Engineering a nanobody against a YlxR family protein

A binder that covers a polar surface must make up for the water it displaces. The site on this YlxR family protein from Bacillota posed that problem, mixing charged side chains, amides and exposed backbone with hydrophobic patches. All structures and binding changes described here came from computation on predicted interfaces, not from measurement.

Target sequence: MKAKREVKRMCVGCGEMFDKRELIRVVKSPEGEVSLDLTGKKNGRGAYVCNNPECLKKARKRKSIERAFSMKIEDAVYDKMEEEITNAKG

Starting nanobody: QVQLQESGGGLVQAGGSLRLSCVASGRSIDDLRMVWFRQAPGKERKFVAAIMYRNPSYAESVKGRFTISRDNAKNTVHLQMNSLKPEDTAVYYCHSIDLDDGKAYWGKGTQVTVSS

Predicted complex (target, then binder):
């Protein structure tokens, strides 16, 4: 059986490479809205972060998502994303 | 529809270990974000650990002491809790988010009590 080709992406928080299935997508919608994309179904440009709040905090501090999307991201947007990773919103 | 059932809670001395299990049905754990939360008396429910496919993550308060893992054959996620402290006393809840539709599910919780 031929081994499945793995798609690797870099976590923009810690800088390490992971299987894409192990990462949470941060998406910039065509309208310019930035949010988490747990299902991978949102339209837009993606960046990837580990499934933990610390990598998102590192990305926030390093501004790596802002560089990837060429835009400023407001604190409220980061706060919402950090909350979503650590909260049980259904 | 996903159903989650926790087990493995109990009373243990400080410094001891417990292993929690969460059995999922209705979906493969490969298609779920599996999360452990805990709720101490009078406190808000707090994130403990999560695993998404093979990538675990942990709250700072439990790093190095707790390990989350998957057993795909049994469709089960485990939380190995070592070096337990009285501060770890809480009801531990298994939680999942279906990665295809975003729906969330909760287990009923299992009590962990750590005596000094």
């Amino acid at each position: 059986m031929k081994a499945k080709r793995e798609v690797k992406r870099m976590c923009v928080g810690c800088g390490e490479m992971f299987d894409k299935r192990e990462l949470i997508r941060v998406v910039k919608s065509p309208e310019g809205e930035v949010s988490l994309d747990l299902t991978g179904k949102k339209n837009g440009r993606g960046a990837y972060v580990c499934n933990n709040p610390e990598c998102l905090k590192k990305a926030r501090k390093r501004k790596s998502i802002e560089r990837a999307f060429s835009m400023k991201i407001e604190d409220a947007v980061y706060d919402k994303m950090e909350e979503e990773i650590t909260n049980a919103k259904g | 529809q996903v159903q989650l059932q926790e087990s493995g809670g109990g009373l243990v001395q400080a410094g001891g270990s417990l292993r929690l299990s969460c059995v999922a049905s209705g979906r493969s754990i490969d298609d779920l974000r599996m999360v452990w939360f805990r709720q101490a008396p009078g406190k808000e429910r707090k994130f403990v650990a999560a695993i998404m496919y093979r990538n675990p993550s942990y709250a700072e308060s439990v790093k190095g002491r707790f390990t989350i893992s998957r057993d795909n054959a049994k469709n089960t996620v485990h939380l190995q809790m070592n070096s337990l402290k009285p501060e770890d006393t809480a009801v531990y809840y298994c939680h999942s988010i279906d990665l295809d539709d975003g729906k969330a599910y909760w287990g009923k919780g299992t009590q962990v009590t750590v005596s000094s």

Residues are numbered sequentially along each chain, not by an antibody convention. Each round mutated the running best, initially the starting nanobody.

1. The first round tested R33K+R54F. In CDR1, binder R33 hydrogen-bonded to target N51 and the I85 backbone, while R54 in CDR2 grazed target E6 and E22. For this pair, the model expected binding to fall sharply. No reliable pose emerged, and neither mutation could be blamed alone. The starting nanobody was kept.

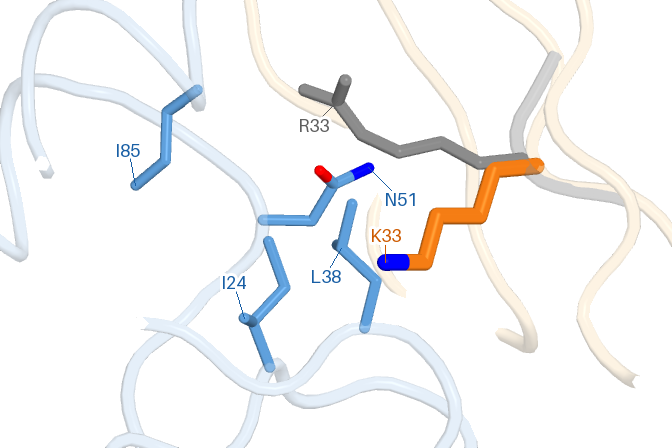
R33K is overlaid on the earlier pose, with the old side chain gray, the new one orange, and target I24, L38, N51 and I85 blue. In every panel, a dashed line is a polar contact in that particular model; the discussion ignores those that don't recur across predictions.

2. Next came V35F+L99N. Binder V35 in CDR1 had no steady contact, and L99 in CDR3 brushed target L38 and T39. With these mutations, predicted binding went up, giving a new running best. The pose shifted and F35 lay against target N51 and T86, while N99 stayed peripheral. The larger ring plausibly filled a gap, although this round did not separate the two mutations.

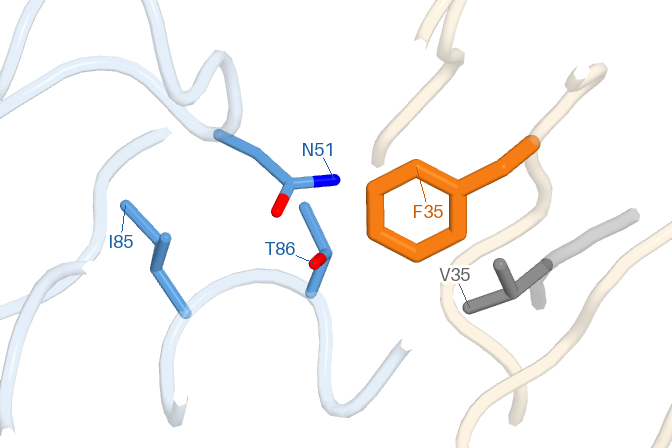
V35F is shown with target N51, I85 and T86.

3. S57L+N99G altered a CDR2 serine that bonded to the target's N51 backbone and touched N52, along with the lightly engaged binder N99. If the binder took on both, its engagement would likely be impaired, so neither was kept. L57 rested on target C50, N51 and N52 without the hydrogen bond, and G99 skimmed target L38. The missing bond may have mattered, but so may glycine's flexibility.

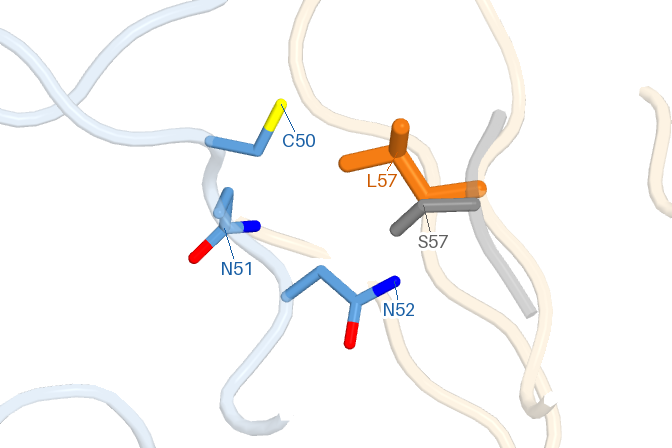
S57L is shown with target C50, N51 and N52.

4. H95I replaced a CDR3 histidine that hydrogen-bonded to the target's T86 backbone. For H95I, the model expected binding to fall, and histidine stayed. Isoleucine, whose side chain cannot make that bond, only grazed target A88. Binder R33 switched its backbone partner from target I85 to L23, and binder F35 and F37 lost target T86 and A88, respectively. Histidine probably helped hold this target segment in place.

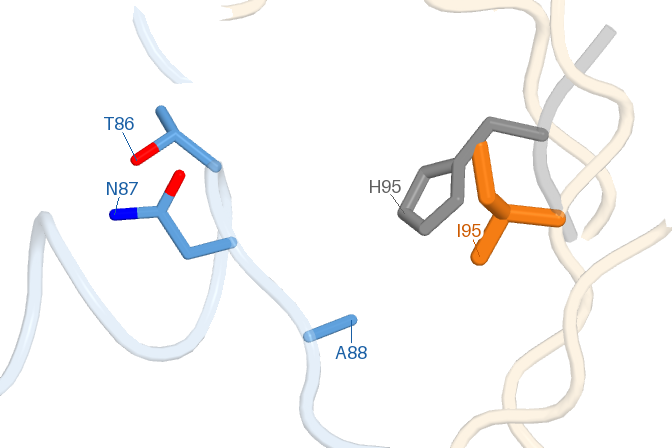
H95I is shown with target T86, N87 and A88.

5. R33G removed the side chain that lay against target I24 and bonded to N51 and the I85 backbone. With glycine here, predicted binding dropped steeply, and the mutation was discarded. No dependable pose was found, suggesting that arginine's link between separate stretches of the target helped position the binder.

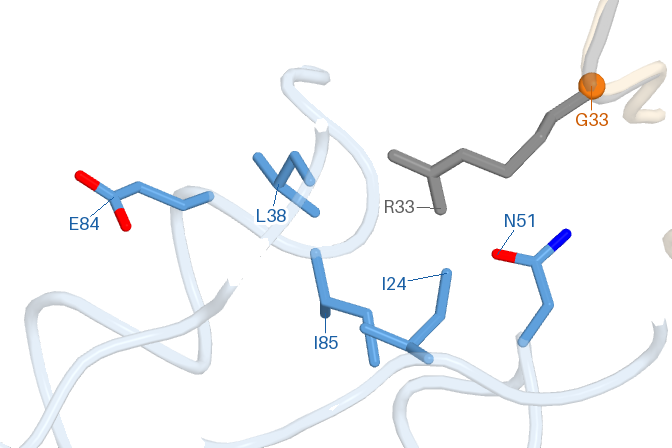
R33G is overlaid on the earlier pose near target I24, N51 and I85.

6. Y53S+H95V changed two loops. Binder Y53 in CDR2 hydrogen-bonded to target R21 and leaned on R21 and E22, while binder H95 bonded to the target's T86 backbone. If the binder took on this pair, engagement would likely be severely impaired, so it was dropped. The model could not place the variant reliably. Shortening both side chains presumably weakened two patches at once, in unknown proportion.

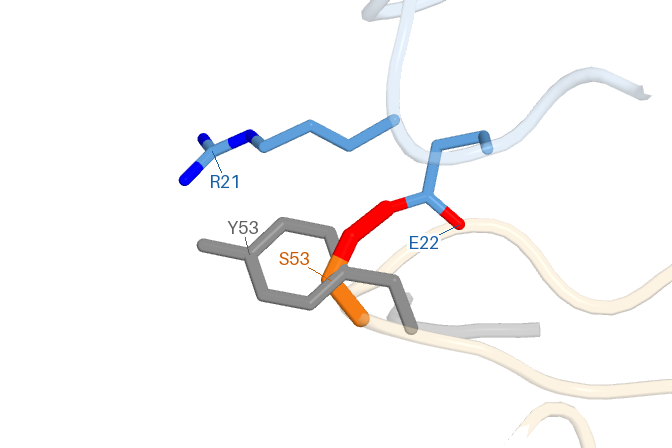
Y53S is shown with target R21 and E22.

7. R54M neutralized an arginine that now formed salt bridges with target E6 and D19, lay near the like-charged R21, and bonded through its backbone to E22. For R54M, the model expected weaker binding, and arginine stayed. M54 scarcely reached target E22, and the shifted pose lost contacts with target I85, T86 and A88. Losing the attraction to the acids apparently outweighed any relief from repulsion.

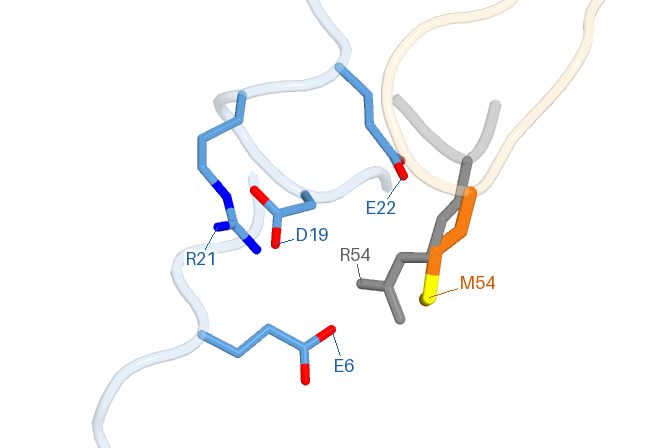
R54M is shown with target E6, D19, R21 and E22.

8. R33V put a branched hydrocarbon where arginine contacted target I24, N51 and I85. With valine, computed binding went far down, leaving the running best unchanged. No trustworthy pose remained. Valine has neither arginine's reach nor its side-chain hydrogen-bond donors, a likely reason for the loss.

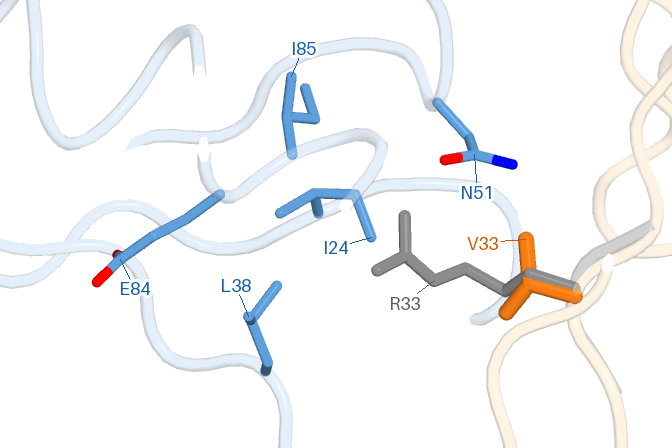
R33V is overlaid on the earlier pose near target I24, N51 and I85.

9. R54H+G102D replaced the arginine paired with target E6 and D19, and a CDR3 glycine whose backbone bonded to target N87. If the binder took on both, engagement would likely be greatly impaired, and they were set aside. The pose was uncertain. Lost salt bridges or crowding by the new aspartate were possible causes that this round could not distinguish.

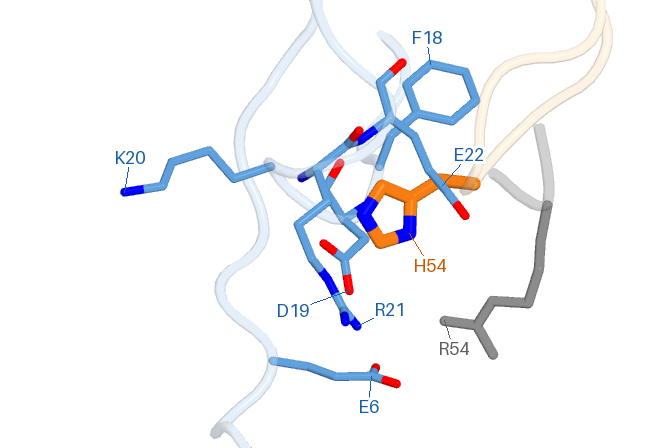
R54H is overlaid on the earlier pose near target E6, D19, R21 and E22.

10. F35L exchanged the ring resting on target N51 and T86 for a smaller aliphatic group. For F35L, the model expected binding to fall, so phenylalanine remained. L35 only brushed target N51, and binder I97 and G102 lost contact with target N87. Together with valine's earlier lack of contact, this suggested that the position needed the ring's bulk.

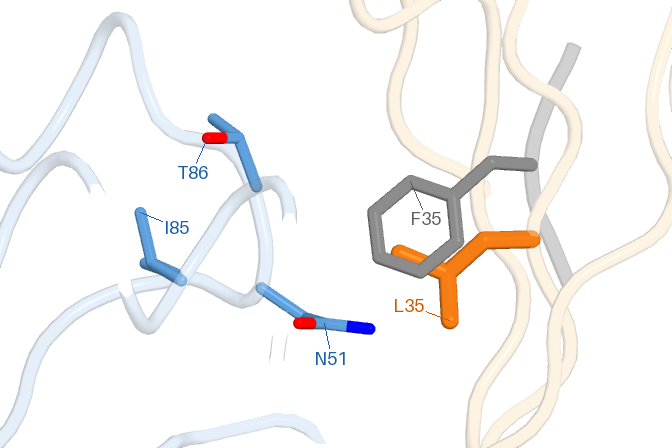
F35L is shown with target N51, I85 and T86.

11. R54Y placed an aromatic residue where arginine paired with target E6 and D19. With tyrosine, predicted binding went down, and the running best stood. Y54 made only glancing contact with target E22, and the pose shifted with the same losses at target I85, T86 and A88 as for methionine. Bulk seemed a poor substitute for positive charge.

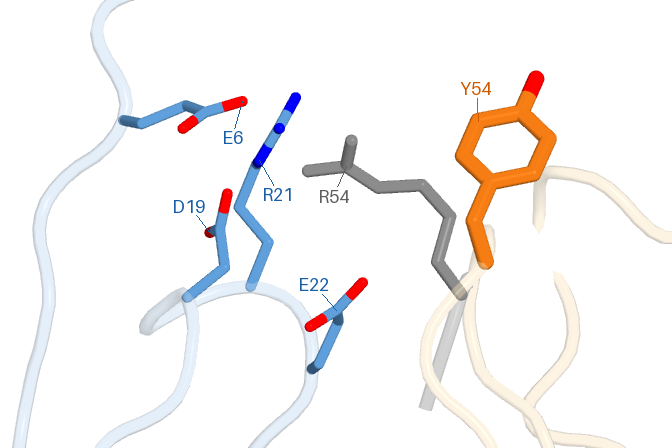
R54Y is shown with target E6, D19, R21 and E22.

12. R33Y substituted a large polar ring for the arginine spanning target I24, N51 and I85. If the binder took on R33Y, engagement would likely be much impaired, so it was rejected. The model found no convincing pose. A rigid ring with one hydroxyl probably could not reproduce the bonds of a flexible arginine.

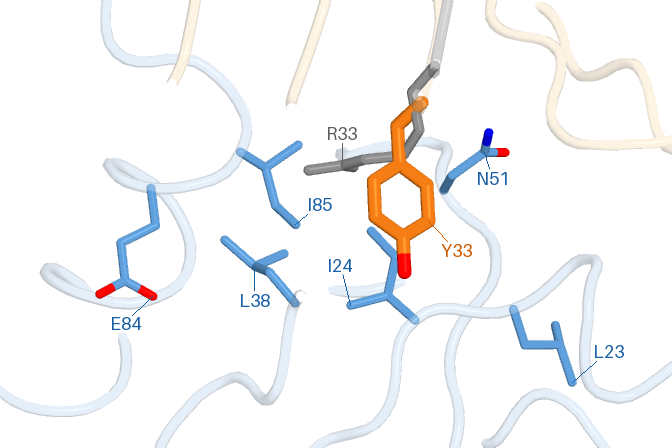
R33Y is overlaid on the earlier pose near target I24, N51 and I85.

13. S57R enlarged the serine that bonded to the target's N51 backbone and touched N52. For S57R, the model expected binding to decline, and serine was retained. R57 contacted target C50 and N52 without the hydrogen bond, and contacts with target I85, T86 and A88 were lost elsewhere. Consistent with the leucine variant, a small hydroxyl side chain appeared to fit better than a bulky one.

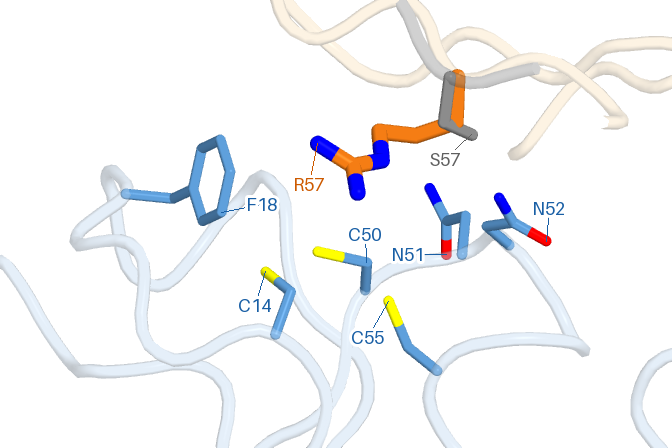
S57R is shown with target C50, N51 and N52.

14. N55G removed a CDR2 side chain that lay against target F18 and E22. With glycine here, modelled binding went down sharply, and the mutation was not kept. No reliable pose was available to explain this, though lost packing or a looser loop may have contributed.

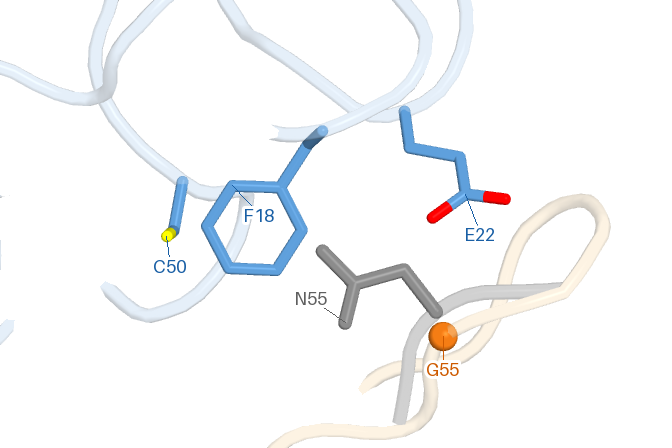
N55G is shown with target F18, E22 and C50.

15. N55L swapped the same asparagine, beside target F18 and E22, for a hydrocarbon of similar size. If the binder took on N55L, engagement would likely be enhanced, and this became the running best. L55 kept both contacts and added a bond from its backbone to target E22, although binder R54 lost its salt bridge to target E6. Leucine probably suited the phenyl ring and glutamate's hydrocarbon stem, offering packing that glycine could not.

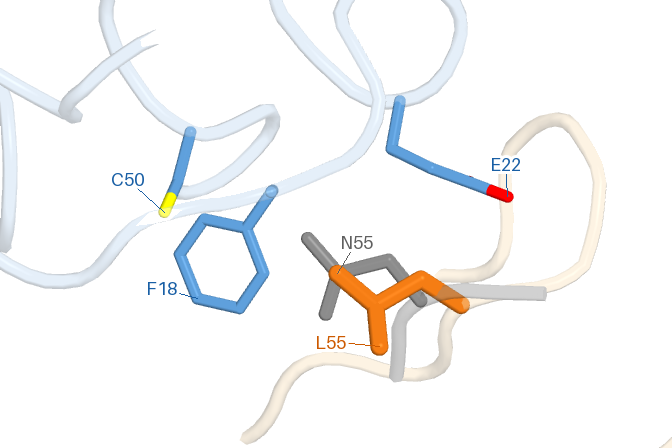
N55L is shown with target F18, E22 and C50.

16. I97T introduced a hydroxyl where a CDR3 isoleucine rested on target T86 and N87. For I97T, the model expected binding to rise substantially, and the mutation was kept. T97 stayed against target N87 and hydrogen-bonded to it, while binder N99 now touched target L38 and bonded to its backbone. Threonine likely preserved the branched shape while giving the target amide a polar partner.

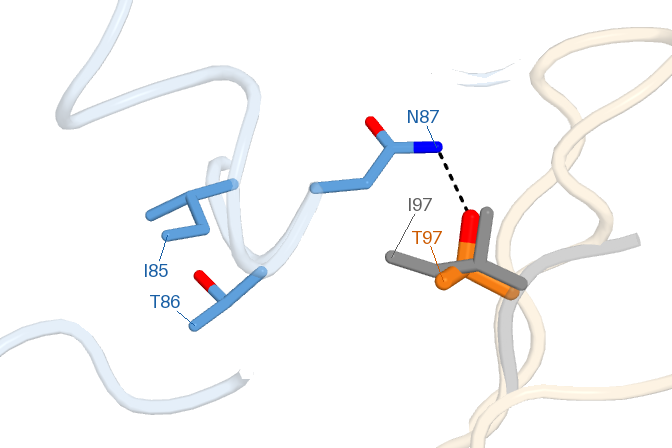
I97T is shown with target I85, T86 and N87.

The overall best design carried V35F+N55L+I97T+L99N. It had a confidently modelled interface and was predicted to bind far better than the starting nanobody.

Final sequence: QVQLQESGGGLVQAGGSLRLSCVASGRSIDDLRMFWFRQAPGKERKFVAAIMYRLPSYAESVKGRFTISRDNAKNTVHLQMNSLKPEDTAVYYCHSTDNDDGKAYWGKGTQVTVSS

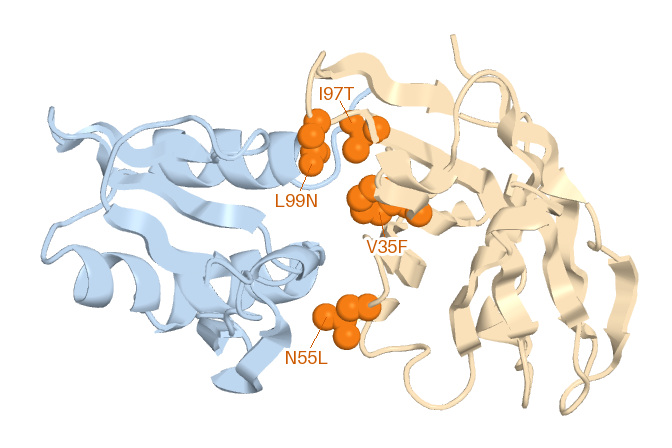
The final complex is shown with the target pale blue, the binder pale orange, and side chains that differ from the start as orange spheres.

For this target, the predictions favored well-placed hydrogen bonds supported by hydrophobic packing. On the binder, they called for arginine at 33 to link target N51 and I85, phenylalanine at 35 to reach target N51 and T86, and leucine at 55 against target F18 and E22. They preferred polar side chains at three other binder positions: serine at 57 beside target N52, histidine at 95 for the target's T86 backbone, and threonine at 97 for target N87.

Arginine also remained preferable at binder position 54, although its lone backbone bond in the final model did not explain why. Binder Y53 and N99 made hydrogen bonds but were never mutated alone. The predictions argued against replacing binder R33, removing the charge at 54, shrinking 35 or 55, enlarging 57, or making 95 aliphatic.